# Mutating a minibinder against glycine cleavage system H protein

The surface this binder covered on the Burkholderiales glycine cleavage system H protein was a patch of strands and loops, where acidic side chains lay among valine, isoleucine and alanine. The 74-residue minibinder rested against it with its first two helices.

Target sequence: MTLKYTRDHQWVRQDGEDLATVGITEHGQDVLGEIVSVELPPVGKHLDQGEIAGSVESIKAAVDVSMPIAGVIVEVNEALLAKSELANRAPMEAGWLFRLRISDPRQLAALLDEPAYRQFSAEN

Starting binder: MSNAEEVRIRRLRFKYIQLYLKEVEEYLKENGKPPLTEEDKIEQFKLVYKVLKEHPPEEWERLVRELVEEFPNQ

Predicted structure:
């Protein structure tokens, strides 16, 4: 199981040969504050790396959720549509955003590992 | 609808909700009332979000104006 991070405070976990789960980090949810709405991508849509998949909004900020890696969306966390606070309470567990079929595994390998992300987030 | 257009619409909706909250806060200040608590802001955000999401963007300016006018009667 591979766990990677982006500079946009996302985590990406490989859950199978070609499947990944995406969410926001503990640091990301802390900076945002209480999340009031989540917009998620349609299942079946292909999105390129960096393309905007959705949004996470608090009362003070709207943050685009960009694709950390290219893929086809296979599942979205519908619990967040009813209980957006899951993204605050359990961002790495029940608060996941979406799952995708990985289009290019080299993109996942290139993301930050945990030590690199910890150093990045401590400085920013 | 294109991805860029979806992003534009989401950002516009967020902007109108911020405008609503600003107008409500101005009303409260002008009438000597305390500002919204953070919990009140969350509740108001969600209310306006639901209304705007159910209507096309060209109606949002009017809808926000109506919601601000109705706020004192809540």
């Amino acid at each position: 199981m591979t766990l990677k991070y982006t500079r946009d405070h996302q985590w990406v976990r490989q859950d199978g040969e070609d499947l990944a789960t995406v969410g926001i980090t503990e640091h990301g949810q802390d900076v945002l504050g209480e999340i009031v709405s989540v917009e998620l991508p349609p299942v079946g849509k292909h999105l390129d790396q960096g393309e905007i998949a959705g949004s996470v909004e608090s009362i003070k900020a709207a943050v685009d959720v960009s694709m950390p890696i290219a893929g086809v969306i296979v599942e979205v966390n519908e619990a967040l549509l009813a209980k957006s606070e899951l993204a605050n309470r359990a961002p790495m567990e029940a608060g996941w955003l979406f799952r995708l079929r990985i289009s290019d595994p080299r993109q996942l390998a290139a993301l930050l590992d945990e030590p690199a992300y910890r150093q990045f987030s401590a400085e920013n | 609808m294109s991805n860029a257009e979806e992003v534009r619409i989401r950002r516009l909706r967020f902007k109108y909700i911020q405008l609503y909250l600003k107008e409500v806060e101005e009303y409260l200040k002008e009438n000597g009332k305390p500002p919204l608590t953070e919990e009140d802001k969350i509740e108001q955000f969600k209310l306006v979000y639901k209304v705007l999401k159910e209507h096309p963007p060209e109606e949002w300016e009017r809808l926000v104006r109506e919601l601000v006018e109705e706020f004192p009667n809540q």

All structures and binding changes here were computed, and none was measured. Each trial was built on and compared with the best design so far, the incumbent.

## Trial 1: Y to F at position 49

Engineered into the starting design, this mutation loosened predicted binding. On binder helix 2, Y49 had packed against target S37 and hydrogen-bonded to target E39. Phenylalanine kept the packing but had no hydroxyl for the bond. Helix 1 contacts also shifted, but losing a polar partner for the carboxylate was the likeliest cost.

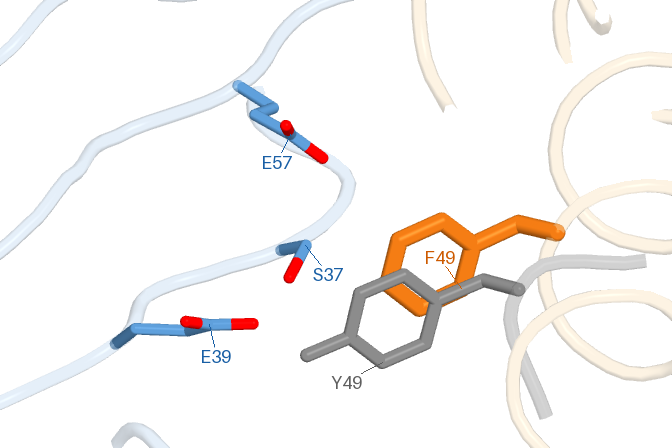
Y to F at position 49 near target S37, E39 and E57, with the old side chain gray, the new one orange and target residues blue. In every panel, a dashed line is a polar contact in that particular model; the text follows the consensus of the predictions, so the two can differ.

## Trial 2: F to Y at position 14

Here was the deal with this variant: it was predicted to bind far better. On binder helix 1, F14 had packed against target E57, A61 and A62. Tyrosine kept all that and added hydrogen bonds to the target backbone at S58, I59 and A61. The ring apparently held its new hydroxyl just where the loop could accept it. This became the incumbent.

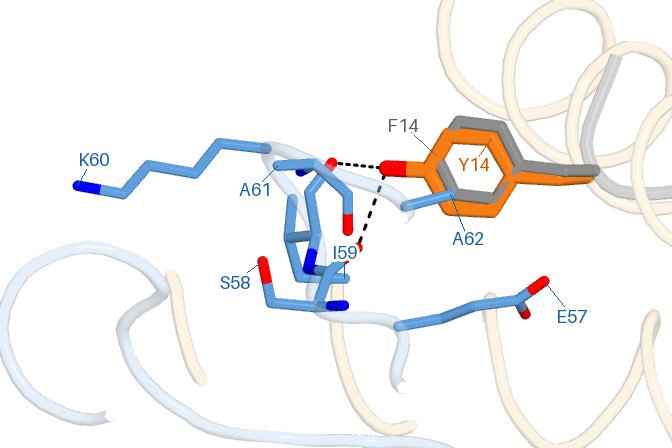
F to Y at position 14, with the target stretch from E57 to A62.

## Trial 3: F to V at position 45

Set against the target, this variant showed a large loss in computed affinity. The F45 ring on binder helix 2 had rested on target V36 and I59. With valine, the complex could not be modelled reliably, perhaps because the short, branched side chain left that hydrophobic patch uncovered.

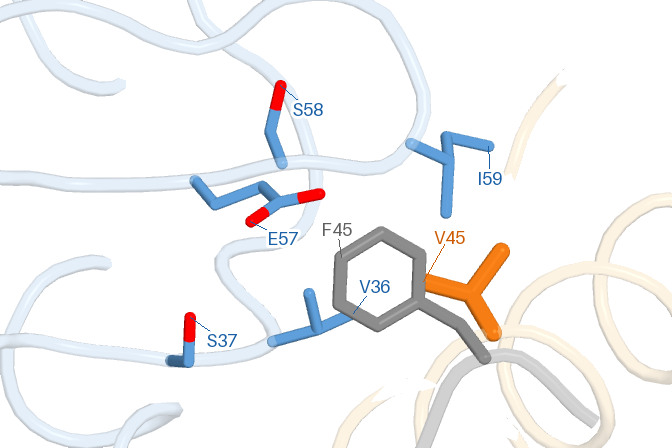
F to V at position 45, with target V36, S37, E57, S58 and I59.

## Trial 4: F to A at position 45

Placed in the incumbent, alanine greatly weakened predicted binding. Again no dependable bound arrangement emerged. A methyl group presumably could not replace the ring's packing on target V36 and I59, however well alanine suits a helix.

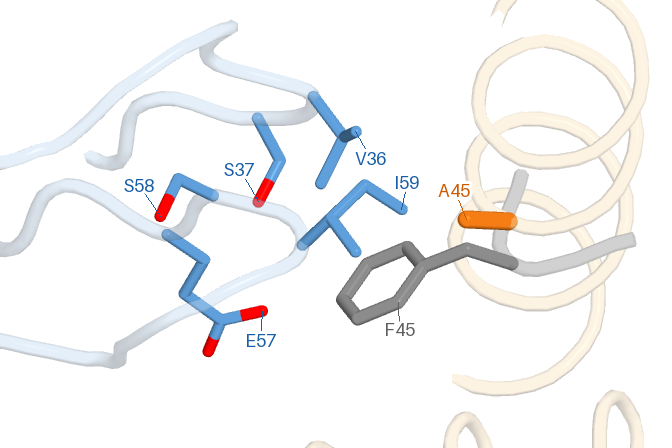
F to A at position 45, beside target V36, S37, E57, S58 and I59.

## Trial 5: Y to K at position 49

The story with lysine was better modelled binding. Where tyrosine had hydrogen-bonded to target E39, K49 formed salt bridges with target E39 and E57. It also hydrogen-bonded to target S37 while still packing there. Binder F45 picked up target E57, and binder K46 eased off target V36.

A flexible cation seemed to suit this acidic spot, consistent with the nonpolar phenylalanine faring worse. The incumbent now carried Y14 and K49.

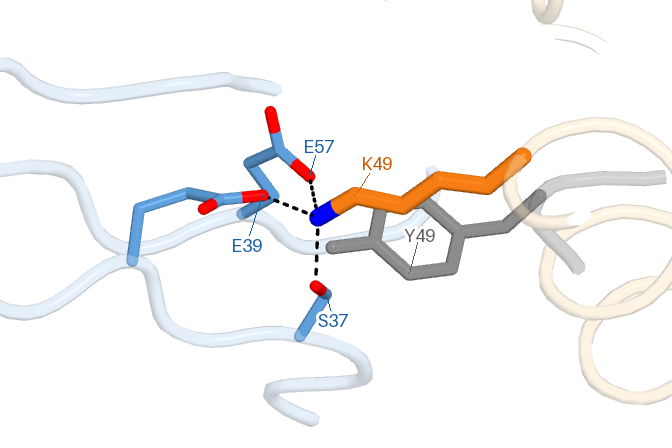
Y to K at position 49, with target S37, E39 and E57.

## Trial 6: K to R at position 46

This variant came out with essentially unchanged predicted affinity. On binder helix 2, K46 had only grazed target V36, whereas arginine hydrogen-bonded to that residue's backbone and to target S84. Such bonds may only have replaced ones to water. The mutation was not kept.

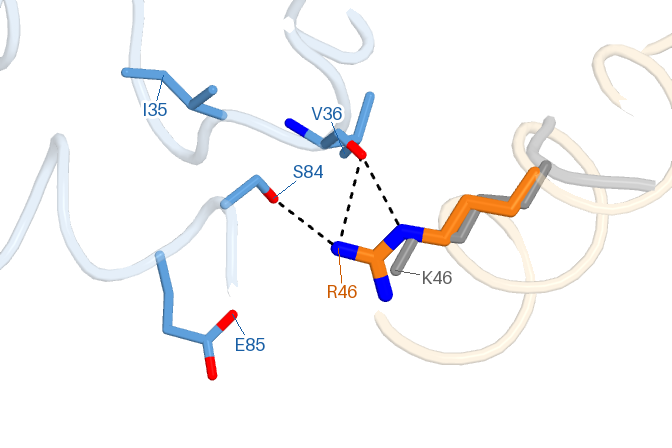
K to R at position 46, with target I35, V36, S84 and E85.

## Trial 7: K to R at position 29

Introduced on binder helix 1, this mutation preserved predicted binding. Neither side chain made lasting contact with the target. Elsewhere, binder R10 gained a bond to the backbone of target G54 and binder K49 lost its packing on target S37, with no net benefit. The incumbent stayed.

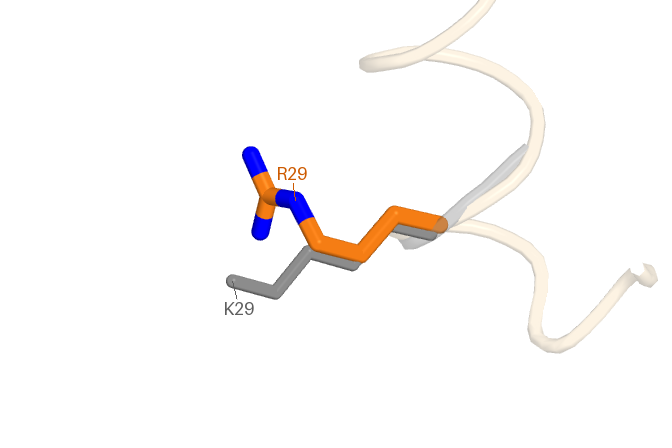
K to R at position 29, with no target residue close enough to draw.

## Trial 8: N to A at position 73

As for this variant, it was expected to bind about the same. Position 73 lay on binder helix 3, where neither asparagine nor alanine engaged the target, so there was little to gain or lose. It was not carried forward.

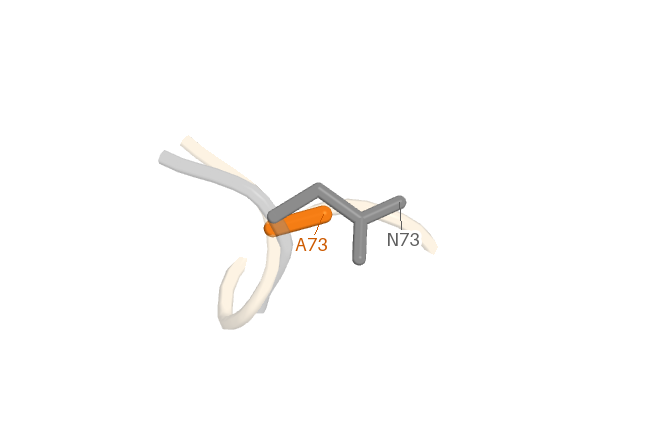
N to A at position 73, with no target residue within drawing range.

## Trial 9: V to H at position 7 and R to Y at position 11

Together, these helix 1 mutations gave a large drop in computed affinity. H7 kept valine's packing on target I52 and added packing and a hydrogen bond with target D64. Y11, however, gave up arginine's salt bridge to D64 and found no steady partner, while binder R10 stopped packing on target E39. The lost charge pair was a plausible cause, but neither mutation was tried alone.

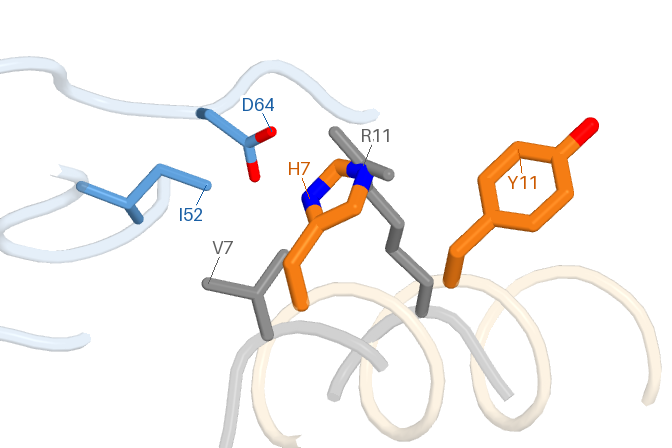
V to H at position 7 and R to Y at position 11, with target I52 and D64.

## Trial 10: F to H at position 45

Built into the incumbent, histidine sharply loosened predicted binding. Phenylalanine had packed on target V36, E57 and I59. H45 stayed on V36 and hydrogen-bonded to E57, but lost I59. A smaller, polar ring seemed a poor substitute for broad hydrophobic coverage, even with a new bond.

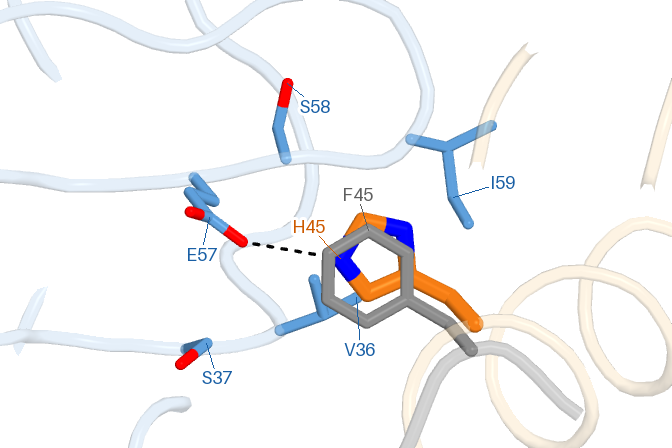
F to H at position 45, near target V36, S37, E57, S58 and I59.

## Trial 11: Q to E at position 18

The upshot here was worse modelled binding. On binder helix 1, Q18 had hydrogen-bonded to the backbone of target I59, while glutamate held no stable contact. Glutamine's amide can donate a hydrogen bond and a carboxylate cannot, which probably explained the loss. A bond gained between binder R10 and the target G54 backbone did not make up for it.

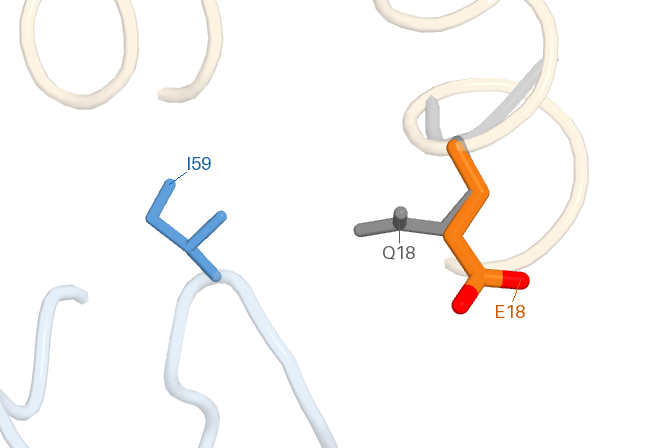
Q to E at position 18, with target I59.

## Trial 12: I to M at position 42 and K to R at position 46

This helix 2 pair brought a gain in predicted affinity. M42 packed on target E34, V36 and I59, as isoleucine had. R46 hydrogen-bonded to target S84 and the V36 backbone as in trial 6, but now also packed on V36. Binder K49 lost its packing on target S37.

Arginine alone had been neutral, so flexible methionine may have fitted better, or the two may have cooperated. Methionine was never tried separately. Both joined Y14 and K49 in the incumbent.

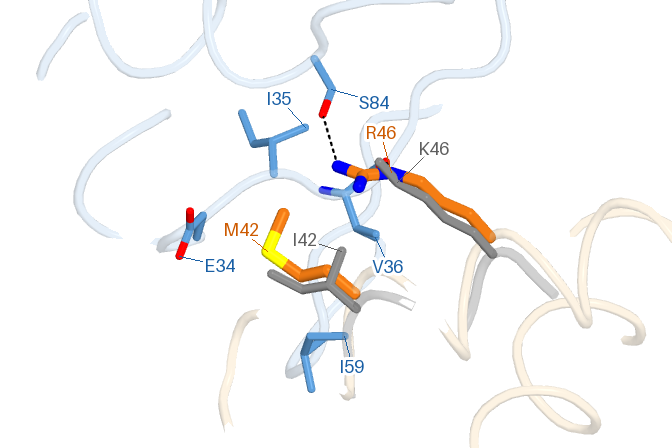
I to M at position 42 and K to R at position 46, with target E34, I35, V36, I59 and S84.

## Trial 13: K to R at position 53

Added to binder helix 2, this mutation left predicted binding about level. Arginine formed the same salt bridge with target E39 as lysine, suggesting that either cation would serve. Binder N3 lost a hydrogen bond to target E51 at no evident cost. The incumbent kept lysine.

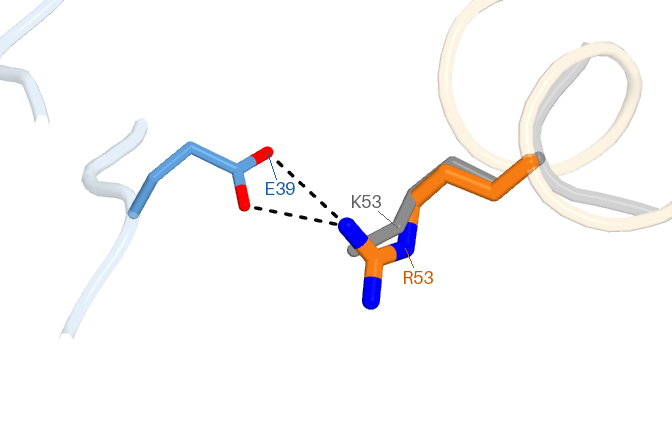
K to R at position 53, with target E39.

## Trial 14: Y to H at position 14 and F to Q at position 45

Here was how this variant fared: it was predicted to bind far worse. No trustworthy complex emerged, so there were no new contacts to inspect. It replaced both the tyrosine bonded to the target's S58 to A61 loop and the phenylalanine covering target V36 and I59. The damage could not be divided between the mutations.

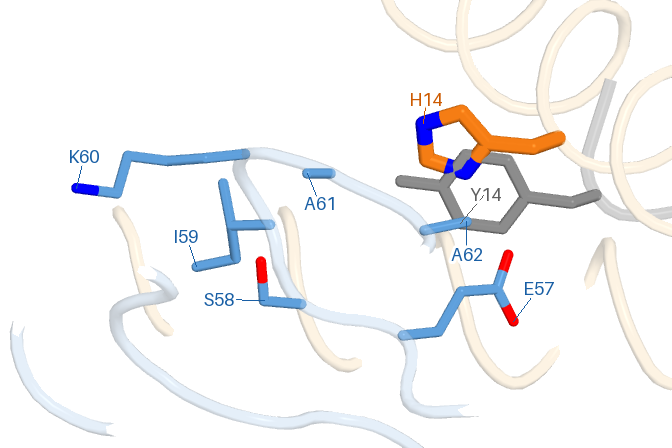
Y to H at position 14, with the target stretch from E57 to A62.

## Trial 15: R to E at position 13

This charge reversal produced no real change in computed affinity. On binder helix 1, R13 had formed a salt bridge with target E39, whereas E13 sat close to the like charges of target E39 and E57. Binder K49 traded its hydrogen bond to target S37 for packing, and binder N3 lost its bond to target E51. The contacts did not explain this tolerance, and the incumbent stayed.

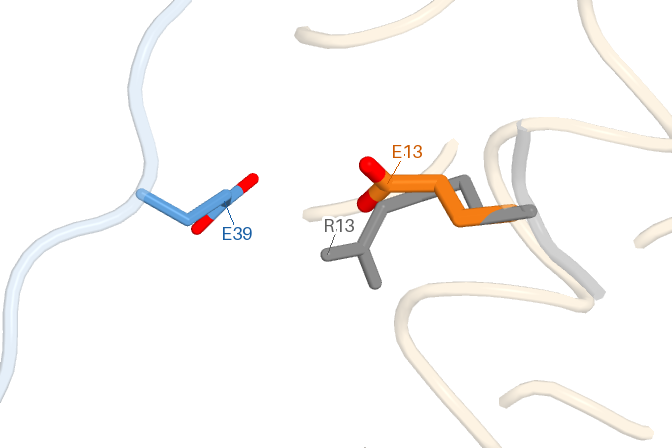
R to E at position 13, with target E39.

## Trial 16: V to L at position 7

Engineered into the incumbent, leucine weakened predicted binding. It packed on target I52 as valine had, but binder N3 lost its hydrogen bond to the I52 backbone, and binder E6 lost its salt bridge with target K45. The extra bulk may have nudged the start of helix 1 away.

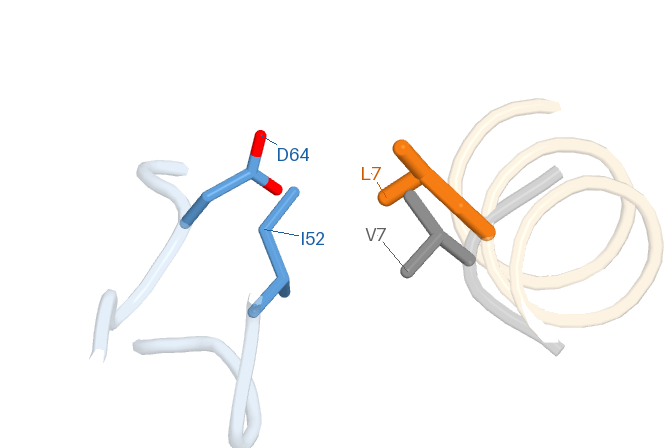
V to L at position 7, with target I52 and D64.

## Trial 17: V to A at position 7 and R to D at position 10

The verdict on this pair was worse modelled binding. A7 still packed on target I52. R10 had packed on target E39 and G54 and hydrogen-bonded to the G54 backbone, while D10 lost those contacts and put negative charge near E39. Repulsion was a reasonable suspect, though the smaller alanine could also have contributed.

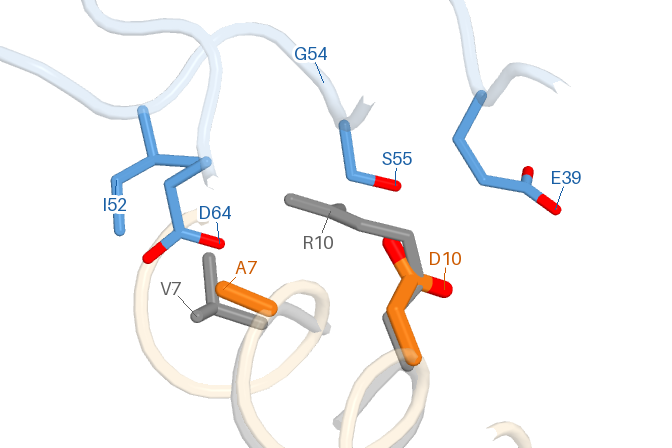
V to A at position 7 and R to D at position 10, with target E39, I52, G54, S55 and D64.

## Trial 18: F to L at position 45

Set against the target, this variant showed a large loss in predicted affinity. Leucine yielded no credible bound structure, despite being sizeable and hydrophobic. With valine, alanine and histidine also faring poorly, phenylalanine's broad, flat, nonpolar face looked important for spanning target V36, E57 and I59.

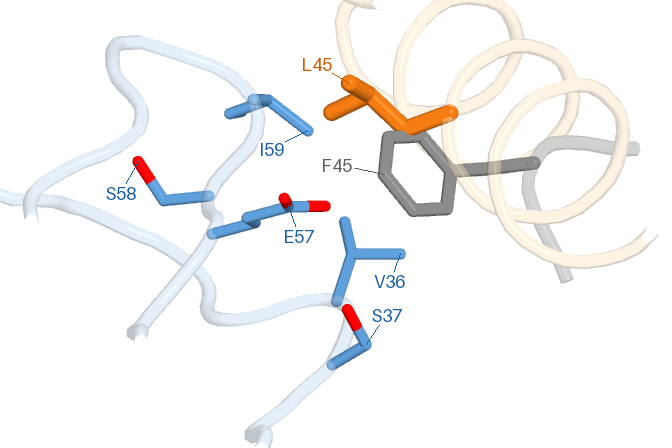
F to L at position 45, with target V36, S37, E57, S58 and I59.

## The final design

The best design overall came from trial 12. It carried F to Y at position 14, I to M at position 42, K to R at position 46 and Y to K at position 49. It was predicted to bind far better than the start, with a confidently modelled interface.

Final binder: MSNAEEVRIRRLRYKYIQLYLKEVEEYLKENGKPPLTEEDKMEQFRLVKKVLKEHPPEEWERLVRELVEEFPNQ

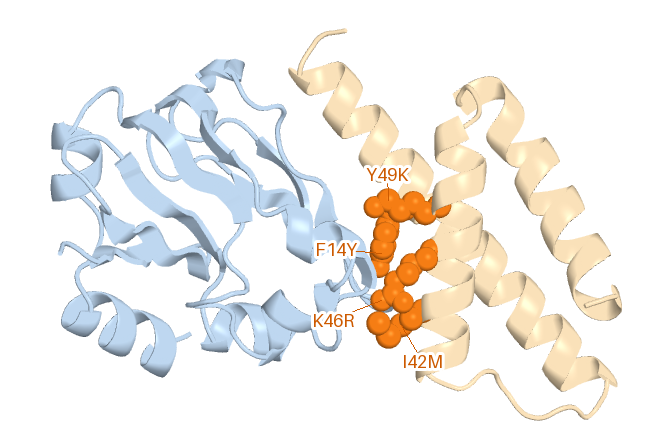
The whole final complex, with the target pale blue, the binder pale orange and side chains that differ from the start as orange spheres.

## What this target wants from a binder

The predictions favored two aromatic anchors on the binder: tyrosine at position 14, bonding to the backbone of the target's S58 to A61 loop, and phenylalanine at position 45, covering target V36 and I59. Around them, they favored lysine at 49 between target E39 and E57, glutamine at 18 as a likely donor to the target I59 backbone, and compact valine at 7 against target I52. Methionine at 42 and arginine at 46 were supported as a pair.

Binder R10 and R11 looked worth keeping, although each was replaced only alongside another mutation. The substitutions tried at binder positions 13, 29, 53 and 73 made little difference. The predictions argued against smaller or more polar side chains at binder position 45, a nonpolar ring at 49, leucine at 7, and an acid at 18 or possibly 10.